Designing a minibinder against carbamoyl-phosphate synthase

The target is glutamine-hydrolyzing carbamoyl-phosphate synthase, an enzyme that supplies arginine and pyrimidine biosynthesis. The sequence used here may be one domain of it.

Target sequence: MAALDLGIKTNTPRNFARRGIRCHVLPASTTFEQIAELNPHGVFLSNGPGDPATADHVVALTREVLGAGIPLFGICFGNQILGRALGLPTYKMVFGHRGINIPVVDHATGRVAVTAQNHGFALQGEAGQSFATPFGPAVVSHTCANDGVVEGVKLVDGRAFSVQYHPEAAAGPHDAEYLFDQFVELMAGEGR

The site consists mostly of strands and loops, and the design facing it is a 91-residue minibinder.

Starting design: GIYEELFEYLIENGIVKYKKDENGNILGLVDENGDDENTLDFYIQLLKQIKDKKYRKALLEMVKYMYDDDDEELIKELIKVYEELEAKDAQ

Folding the sequences together gives this model.
């Protein structure tokens, strides 16, 4: 697996290592050619600081990964990058989401998880409506129960997905670490 | 993982509960005082109610992990309270 270091936290490679995944941590300046040479089973877009509107290189790289059909998972900043790659604009939030007590709806199940988040920018979008991308149809998969802010996006075919929150730090009632397991299954070809 | 265990501990000990609407939809966590804001005071009240050292440390590390270096003053104050509680328990 290739992980783009956008500001990656050490707990993220440990989460993959616990699942038997070797994580090649690469700089944000990495080219698609360099990623392709690793023959990665998947690409991970990490958390990171800053305005996603200024990350054109990483957005372009993400589109090349998606075009190659490589499985992709993003968290936090990585969610914003995936959303931009799928054609969603970003905006600066008035107050942002910062804390350990932020409820998020998973629209596939209708379930709510209490999540941990730290972001001042968000993707523009609405749940329930698929939208076209060059990589197939996509949906807003998750939103904040309090204010409707986009909290996750995915390709309908399941090969790329992301969440804005930190799945390793969610309160529940459902285990949000299932997203790491979902990505491991996708890379193994067991999930869609 | 340790954070799932932490929240199970908080719920089981009545430190927090799930806030729900009339239809049973979860709206977040709420402490015994009805506080549900993501503030320094909220984290301090949780720390003070945690008696298990494993979970007190886990809460501190979770908040440090979440805030990273975005709010150094919040983290600094939270560490100060944590250290005071640990010192008190060592007596």
């Amino acid at each position: 697996m290739a992980a783009l270091d956008l500001g990656i936290k050490t707990n993220t490679p440990r989460n993959f290592a616990r699942r038997g995944i070797r994580c090649h941590v690469l700089p944000a300046s990495t080219t698609f050619e360099q990623i392709a040479e690793l023959n990665p089973h998947g690409v991970f877009l990490s958390n990171g600081p800053g305005d996603p509107a200024t990350a054109d290189h990483v957005v372009a790289l993400t589109r090349e990964v998606l075009g190659a059909g490589i499985p992709l998972f993003g968290i936090c900043f990585g969610n914003q990058i995936l959303g931009r790659a799928l054609g969603l604009p970003t905006y600066k939030m008035v107050f942002g989401h910062r804390g350990i007590n932020i409820p998020v709806v998973d629209h596939a199940t209708g379930r709510v998880a209490v999540t941990a988040q730290n972001h001042g920018f968000a993707l523009q979008g609405e749940a329930g409506q698929s939208f076209a991308t060059p990589f197939g149809p996509a949906v807003v998969s998750h939103t904040c129960a309090n204010d409707g802010v986009v909290e996750g996006v995915k390709l309908v075919d399941g090969r790329a997905f992301s969440v804005q929150y930190h799945p390793e730090a969610a309160a529940g009632p459902h285990d949000a670490e299932y997203l790491f397991d979902q990505f491991v299954e996708l890379m193994a070809g067991e999930g869609r | 993982g340790i954070y799932e265990e932490l929240f199970e501990y908080l719920i089981e000990n009545g430190i927090v509960k799930y806030k729900k609407d009339e239809n049973g939809n979860i709206l977040g966590l709420v402490d015994e005082n009805g506080d549900d804001e993501n503030t320094l005071d909220f984290y301090i009240q949780l720390l003070k109610q945690i008696k298990d050292k494993k979970y007190r440390k886990a809460l501190l590390e979770m908040v440090k992990y979440m805030y990273d270096d975005d709010d150094e003053e919040l983290i600094k104050e939270l560490i100060k309270v944590y250290e005071e509680l640990e010192a008190k328990d060592a007596q």

On the target, Ile100, Val112, Val114 and the loop from Ala169 to Pro173 offer nonpolar surface. The backbone at Ile100 and Asn101 offers hydrogen bonds, while Asp175 and Glu177 form an acidic patch.

All structures and outcomes here come from prediction, with no affinity measured. Each step makes one or two swaps in the incumbent, the best design so far.

1. In binder helix 3, p.Val63Lys underperforms the starting design in silico. Valine rests against target Ile100, whereas the lysine variant cannot be placed reliably on the target. A charged side chain probably suits this hydrophobic contact poorly, and Val63 stays.

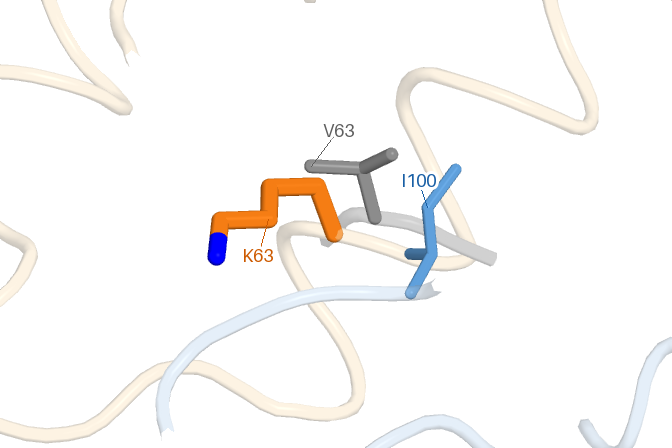
The swap p.Val63Lys beside target Ile100, with the old side chain in gray, the new one in orange and the target in blue. The close-ups each come from a single predicted structure, whose polar contacts are dashed; the discussion ignores those that don't recur across predictions.

2. The swap p.Tyr65Ala, also in helix 3, underperforms in silico. Tyrosine lies against target Lys9, Asn11 and Glu168, hydrogen-bonding to Glu168 through its side chain and to Lys9 through its backbone. Alanine yields no dependable model of the complex, plausibly for want of the ring and its hydroxyl. Tyr65 is kept.

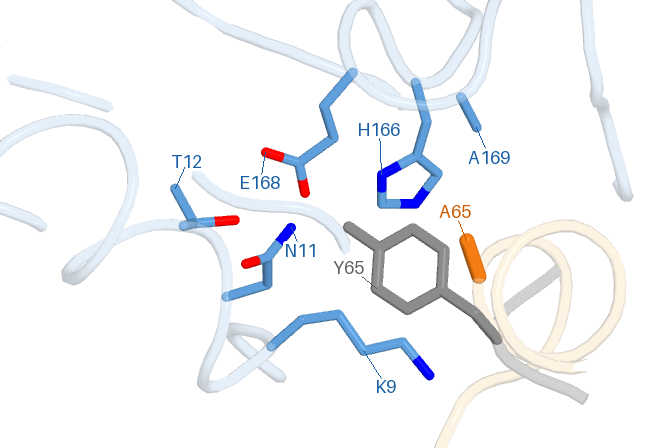
The swap p.Tyr65Ala with target Lys9, Asn11, His166 and Glu168.

3. With p.Asn38Phe in a binder loop, the design underperforms in silico. Asparagine fits against target Arg98, Gly99 and Asn101 and hydrogen-bonds to the backbone of Ile100 and Asn101. A bulky phenyl ring cannot make those bonds, which may explain why the variant's placement is uncertain. The swap is dropped.

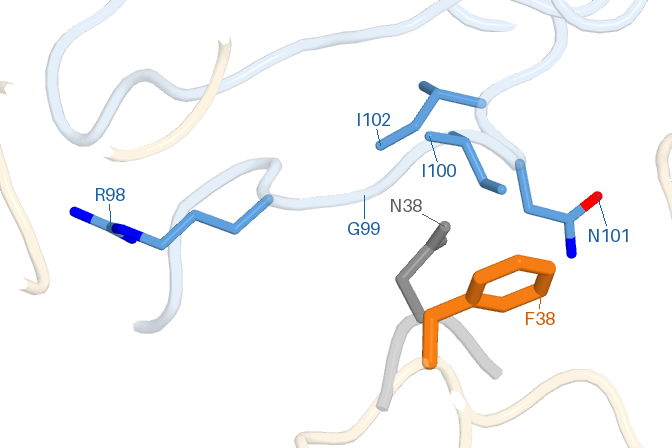
The swap p.Asn38Phe beside target Arg98 through Ile102.

4. Together, p.Tyr18Phe in strand 1 and p.Leu27Arg in strand 2 outperform the incumbent in silico. Binder Tyr18 touches target Pro173, while Phe18 also reaches Val114, Ala171 and Gly172. Binder Leu27 only grazes target Pro103 and Asn146, while Arg27 hydrogen-bonds to the backbone of Ala145 and, through its own backbone, to Asn146. Either better nonpolar packing or the new bonds could be responsible, and this step cannot separate them. Both swaps carry forward.

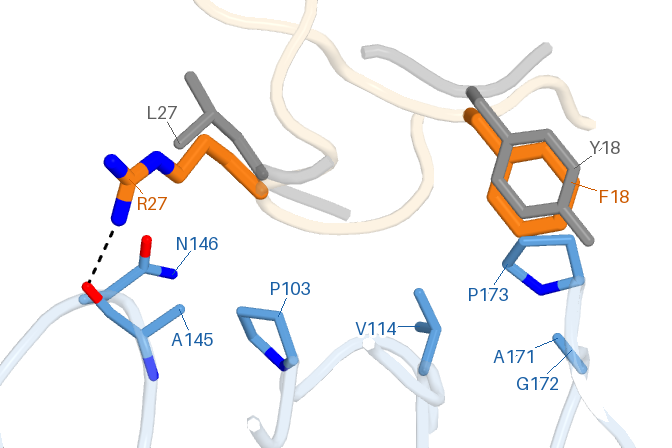
The swaps p.Tyr18Phe and p.Leu27Arg with target Val114, Ala145, Asn146 and Pro173.

5. In helix 1, p.Ile11Tyr underperforms in silico and is discarded. Both isoleucine and tyrosine merely brush target Ala171, so the contacts do not explain the result.

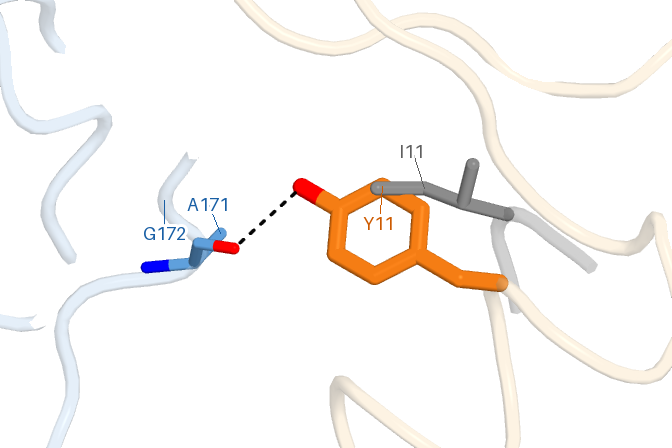
The swap p.Ile11Tyr near target Ala171 and Gly172.

6. The strand 1 swap p.Phe18Glu underperforms by a wide margin in silico. Phenylalanine covers target Val114 and Ala171 through Pro173, but with glutamate no convincing bound arrangement emerges. The likely cost is trading a hydrophobic ring for a carboxylate against nonpolar surface. Phe18 remains.

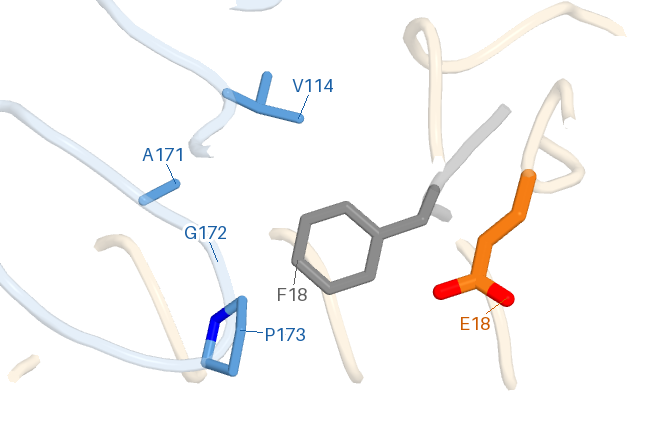
The swap p.Phe18Glu with target Val114, Ala171, Gly172 and Pro173.

7. A design carrying the loop swap p.Asn38Asp greatly underperforms in silico. Aspartate is still modelled with hydrogen bonds to the target backbone at Ile100 and Asn101, but it loses asparagine's contact with Arg98 and bond to the Asn101 side chain. Binder Phe18 and Leu29 also lose touch with target Ala171, and Leu29 with Asn101. Since phenylalanine also fares poorly here, the position seems to need a small, neutral amide that can both donate and accept hydrogen bonds. Asn38 stays.

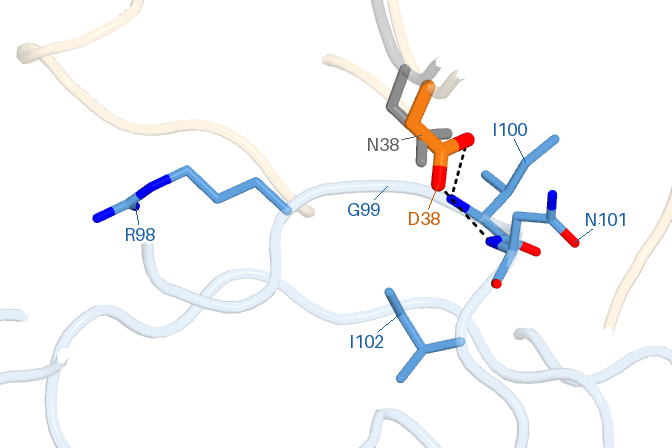
The swap p.Asn38Asp with target Arg98, Gly99, Ile100 and Asn101.

8. In helix 3, p.Met66His underperforms heavily in silico. Methionine lies against target Gly99, Ile100 and Ala116. Histidine sits along Ala116 to Asn118 and adds a hydrogen bond to the Ala116 backbone, while binder Phe18 and Leu29 lose contact with target Ala171. A rigid, polar ring may fit this spot badly despite the added bond. The incumbent stands.

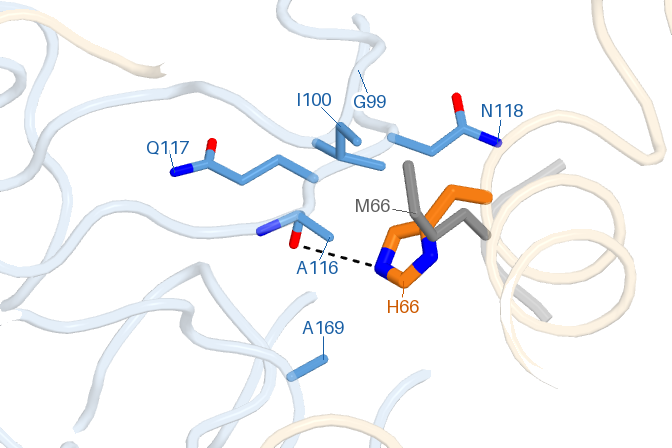
The swap p.Met66His among target Gly99, Ile100 and Ala116 through Asn118.

9. With p.Phe7Leu in helix 1, the design underperforms in silico. Phenylalanine spans target Ile100, Ala170 and Ala171. Leucine reaches only Ala171, which binder Phe18 and Leu29 no longer touch. The smaller side chain appears unable to bridge the two target loops, and it is not adopted.

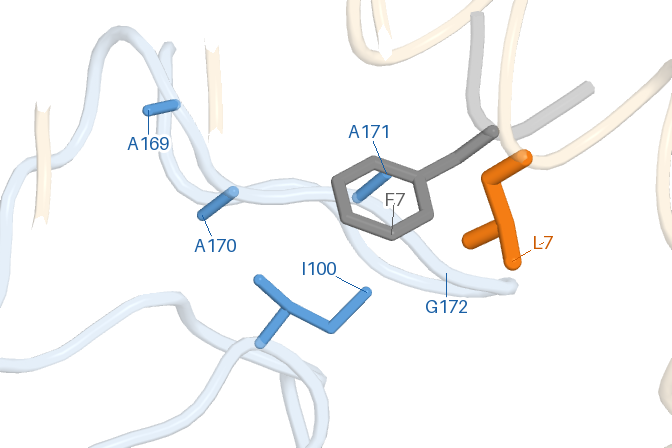
The swap p.Phe7Leu with target Ile100 and Ala169 through Gly172.

10. At the same position, p.Phe7Tyr outperforms the incumbent in silico. Tyrosine keeps phenylalanine's contacts, adds target Ala169 and hydrogen-bonds to the backbone of Ile100. The ring presumably preserves the bridge while the hydroxyl anchors it. The gain comes even though binder Phe18 and Leu29 lose target Ala171, and Phe18 also loses Pro173, so those contacts look dispensable. Tyr7 carries forward.

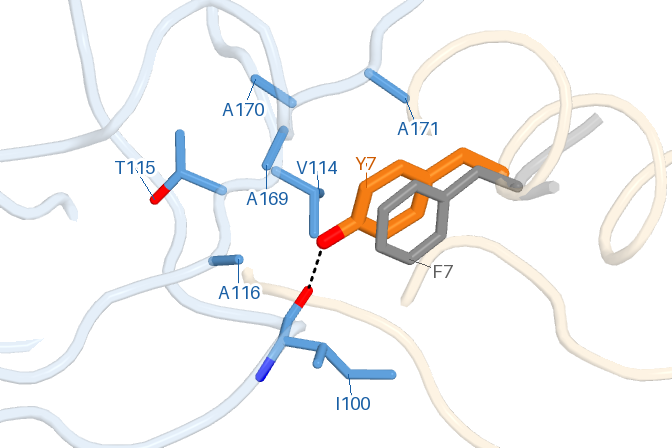
The swap p.Phe7Tyr with target Ile100, Val114 and Ala169 through Ala171.

11. The strand 2 reversion p.Arg27Leu roughly matches the incumbent in silico. Arginine's hydrogen bonds with target Ala145 and Asn146 give way to glancing contact with Pro103 and Asn146, while binder Phe18 regains target Pro173. This suggests that p.Tyr18Phe supplies most of the gain in step 4, although the comparison now includes Tyr7. The incumbent keeps Arg27.

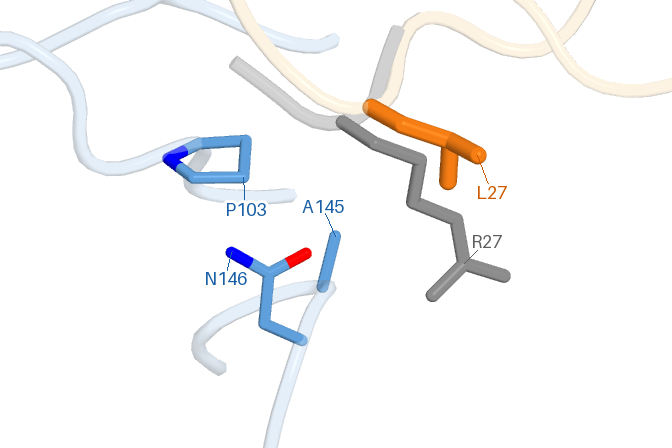
The swap p.Arg27Leu beside target Pro103, Ala145 and Asn146.

12. Made together, p.Gly1Lys at the N-terminus and p.Asp69Met in a loop underperform in silico. Glycine's backbone hydrogen bond to target Glu177 is replaced by a salt bridge from lysine to Asp175. Binder position 69 has no lasting target contact in either form. The contacts do not reveal which swap is costly, and neither is kept.

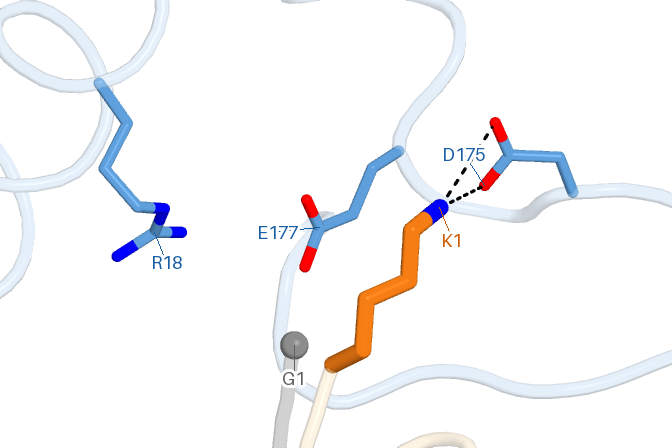
The swap p.Gly1Lys with target Arg18, Asp175 and Glu177.

13. In strand 1, p.Phe18Gln underperforms severely in silico. Phenylalanine now rests on target Val114 and Gly172, and the glutamine variant has no reliable placement. Glutamine is neutral, so charge alone probably does not account for step 6. Loss of the hydrophobic ring fits both results, and Phe18 stays.

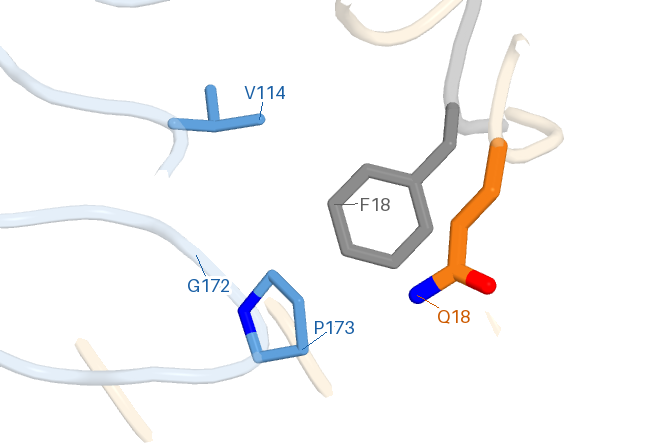
The swap p.Phe18Gln with target Val114, Gly172 and Pro173.

14. The loop swap p.Asp36Asn performs about level with the incumbent in silico. Either residue hydrogen-bonds to target Asn101 through its backbone, which likely explains why this modest side-chain change matters little. Asp36 is retained.

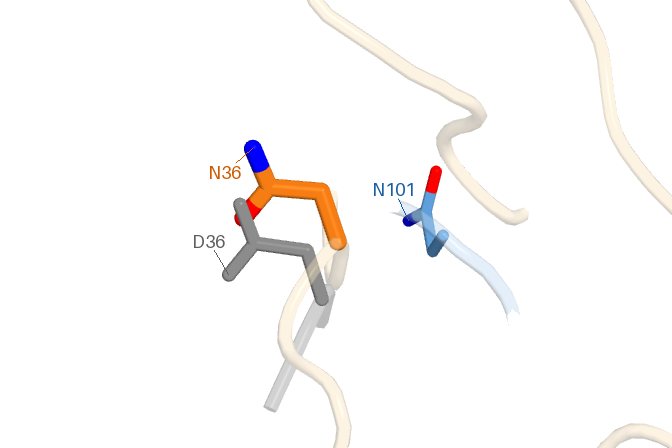
The swap p.Asp36Asn beside target Asn101.

15. The helix 1 pair p.Tyr3Glu and p.Glu4Ile underperforms in silico. Binder Tyr3 contacts target Glu168 and Ala169, whereas Glu3 keeps only Ala169. Binder Glu4 sits near the like charges of target Asp175 and Glu177, and Ile4 rests against both. Any relief of repulsion may be outweighed by losing the ring or bringing an acid near Glu168, but neither swap is tested alone. Both are dropped.

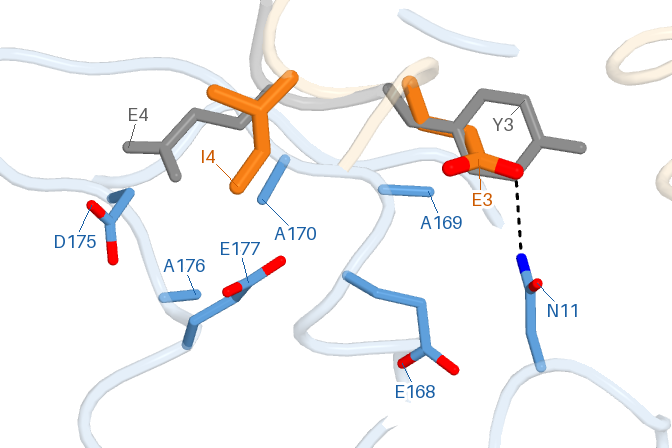
The swaps p.Tyr3Glu and p.Glu4Ile with target Glu168, Ala169, Asp175 and Glu177.

16. In helix 3, p.Met66Ile outperforms the incumbent in silico. Isoleucine keeps methionine's contacts with target Ala116 and Asn118, including the bond from its own backbone to Asn118, but gives up Gly99 and Gln117. The contacts alone do not explain the gain. A compact, branched, nonpolar side chain may fit better than flexible methionine or polar histidine. Ile66 is adopted.

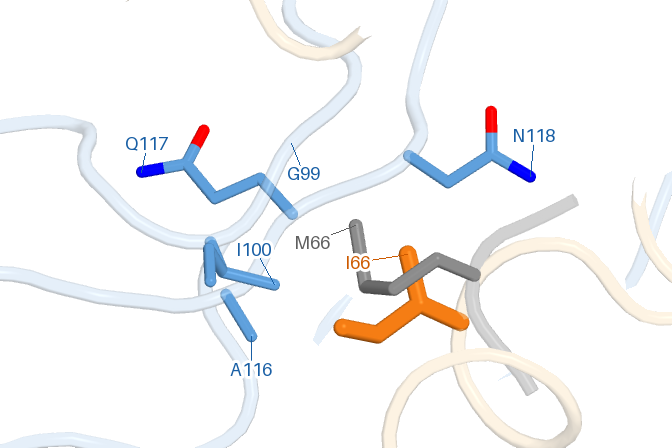
The swap p.Met66Ile among target Gly99, Ile100 and Ala116 through Asn118.

The best design overall combines p.Phe7Tyr, p.Tyr18Phe, p.Leu27Arg and p.Met66Ile. It far outperforms the starting design in silico, and its interface is predicted with confidence.

Final design: GIYEELYEYLIENGIVKFKKDENGNIRGLVDENGDDENTLDFYIQLLKQIKDKKYRKALLEMVKYIYDDDDEELIKELIKVYEELEAKDAQ

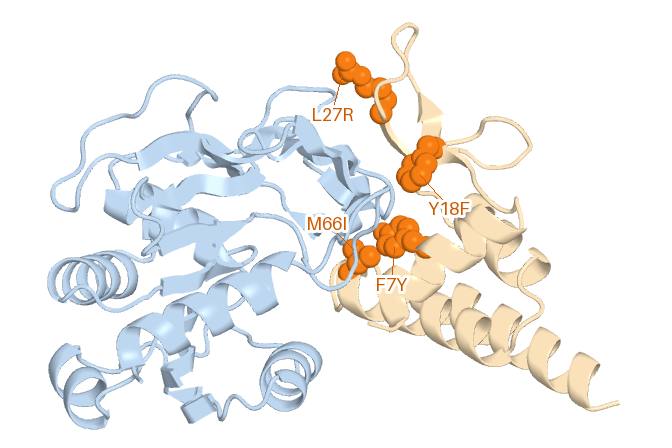
The final complex, with the target in pale blue, the binder in pale orange and side chains that differ from the start as orange spheres.

Against this target, the predictions favor rings on nonpolar surface, supported by well-placed hydrogen bonds. Binder position 7 does best with tyrosine, which links target Ile100 to the Ala169 to Ala171 loop. Binder position 18 favors phenylalanine over target Val114 and Gly172, and position 38 favors asparagine bonding to target Ile100 and Asn101. In binder helix 3, the preferred residues among those tried are Val63, Tyr65 beside target Glu168, and Ile66 against target Ala116 and Asn118. Binder positions 27 and 36 tolerate the alternatives tested.

The predictions argue most strongly against glutamate or glutamine at binder position 18, aspartate at 38 and histidine at 66. They also disfavor removing the rings at 7 and 65, adding rings at 11 and 38, and putting lysine at 63.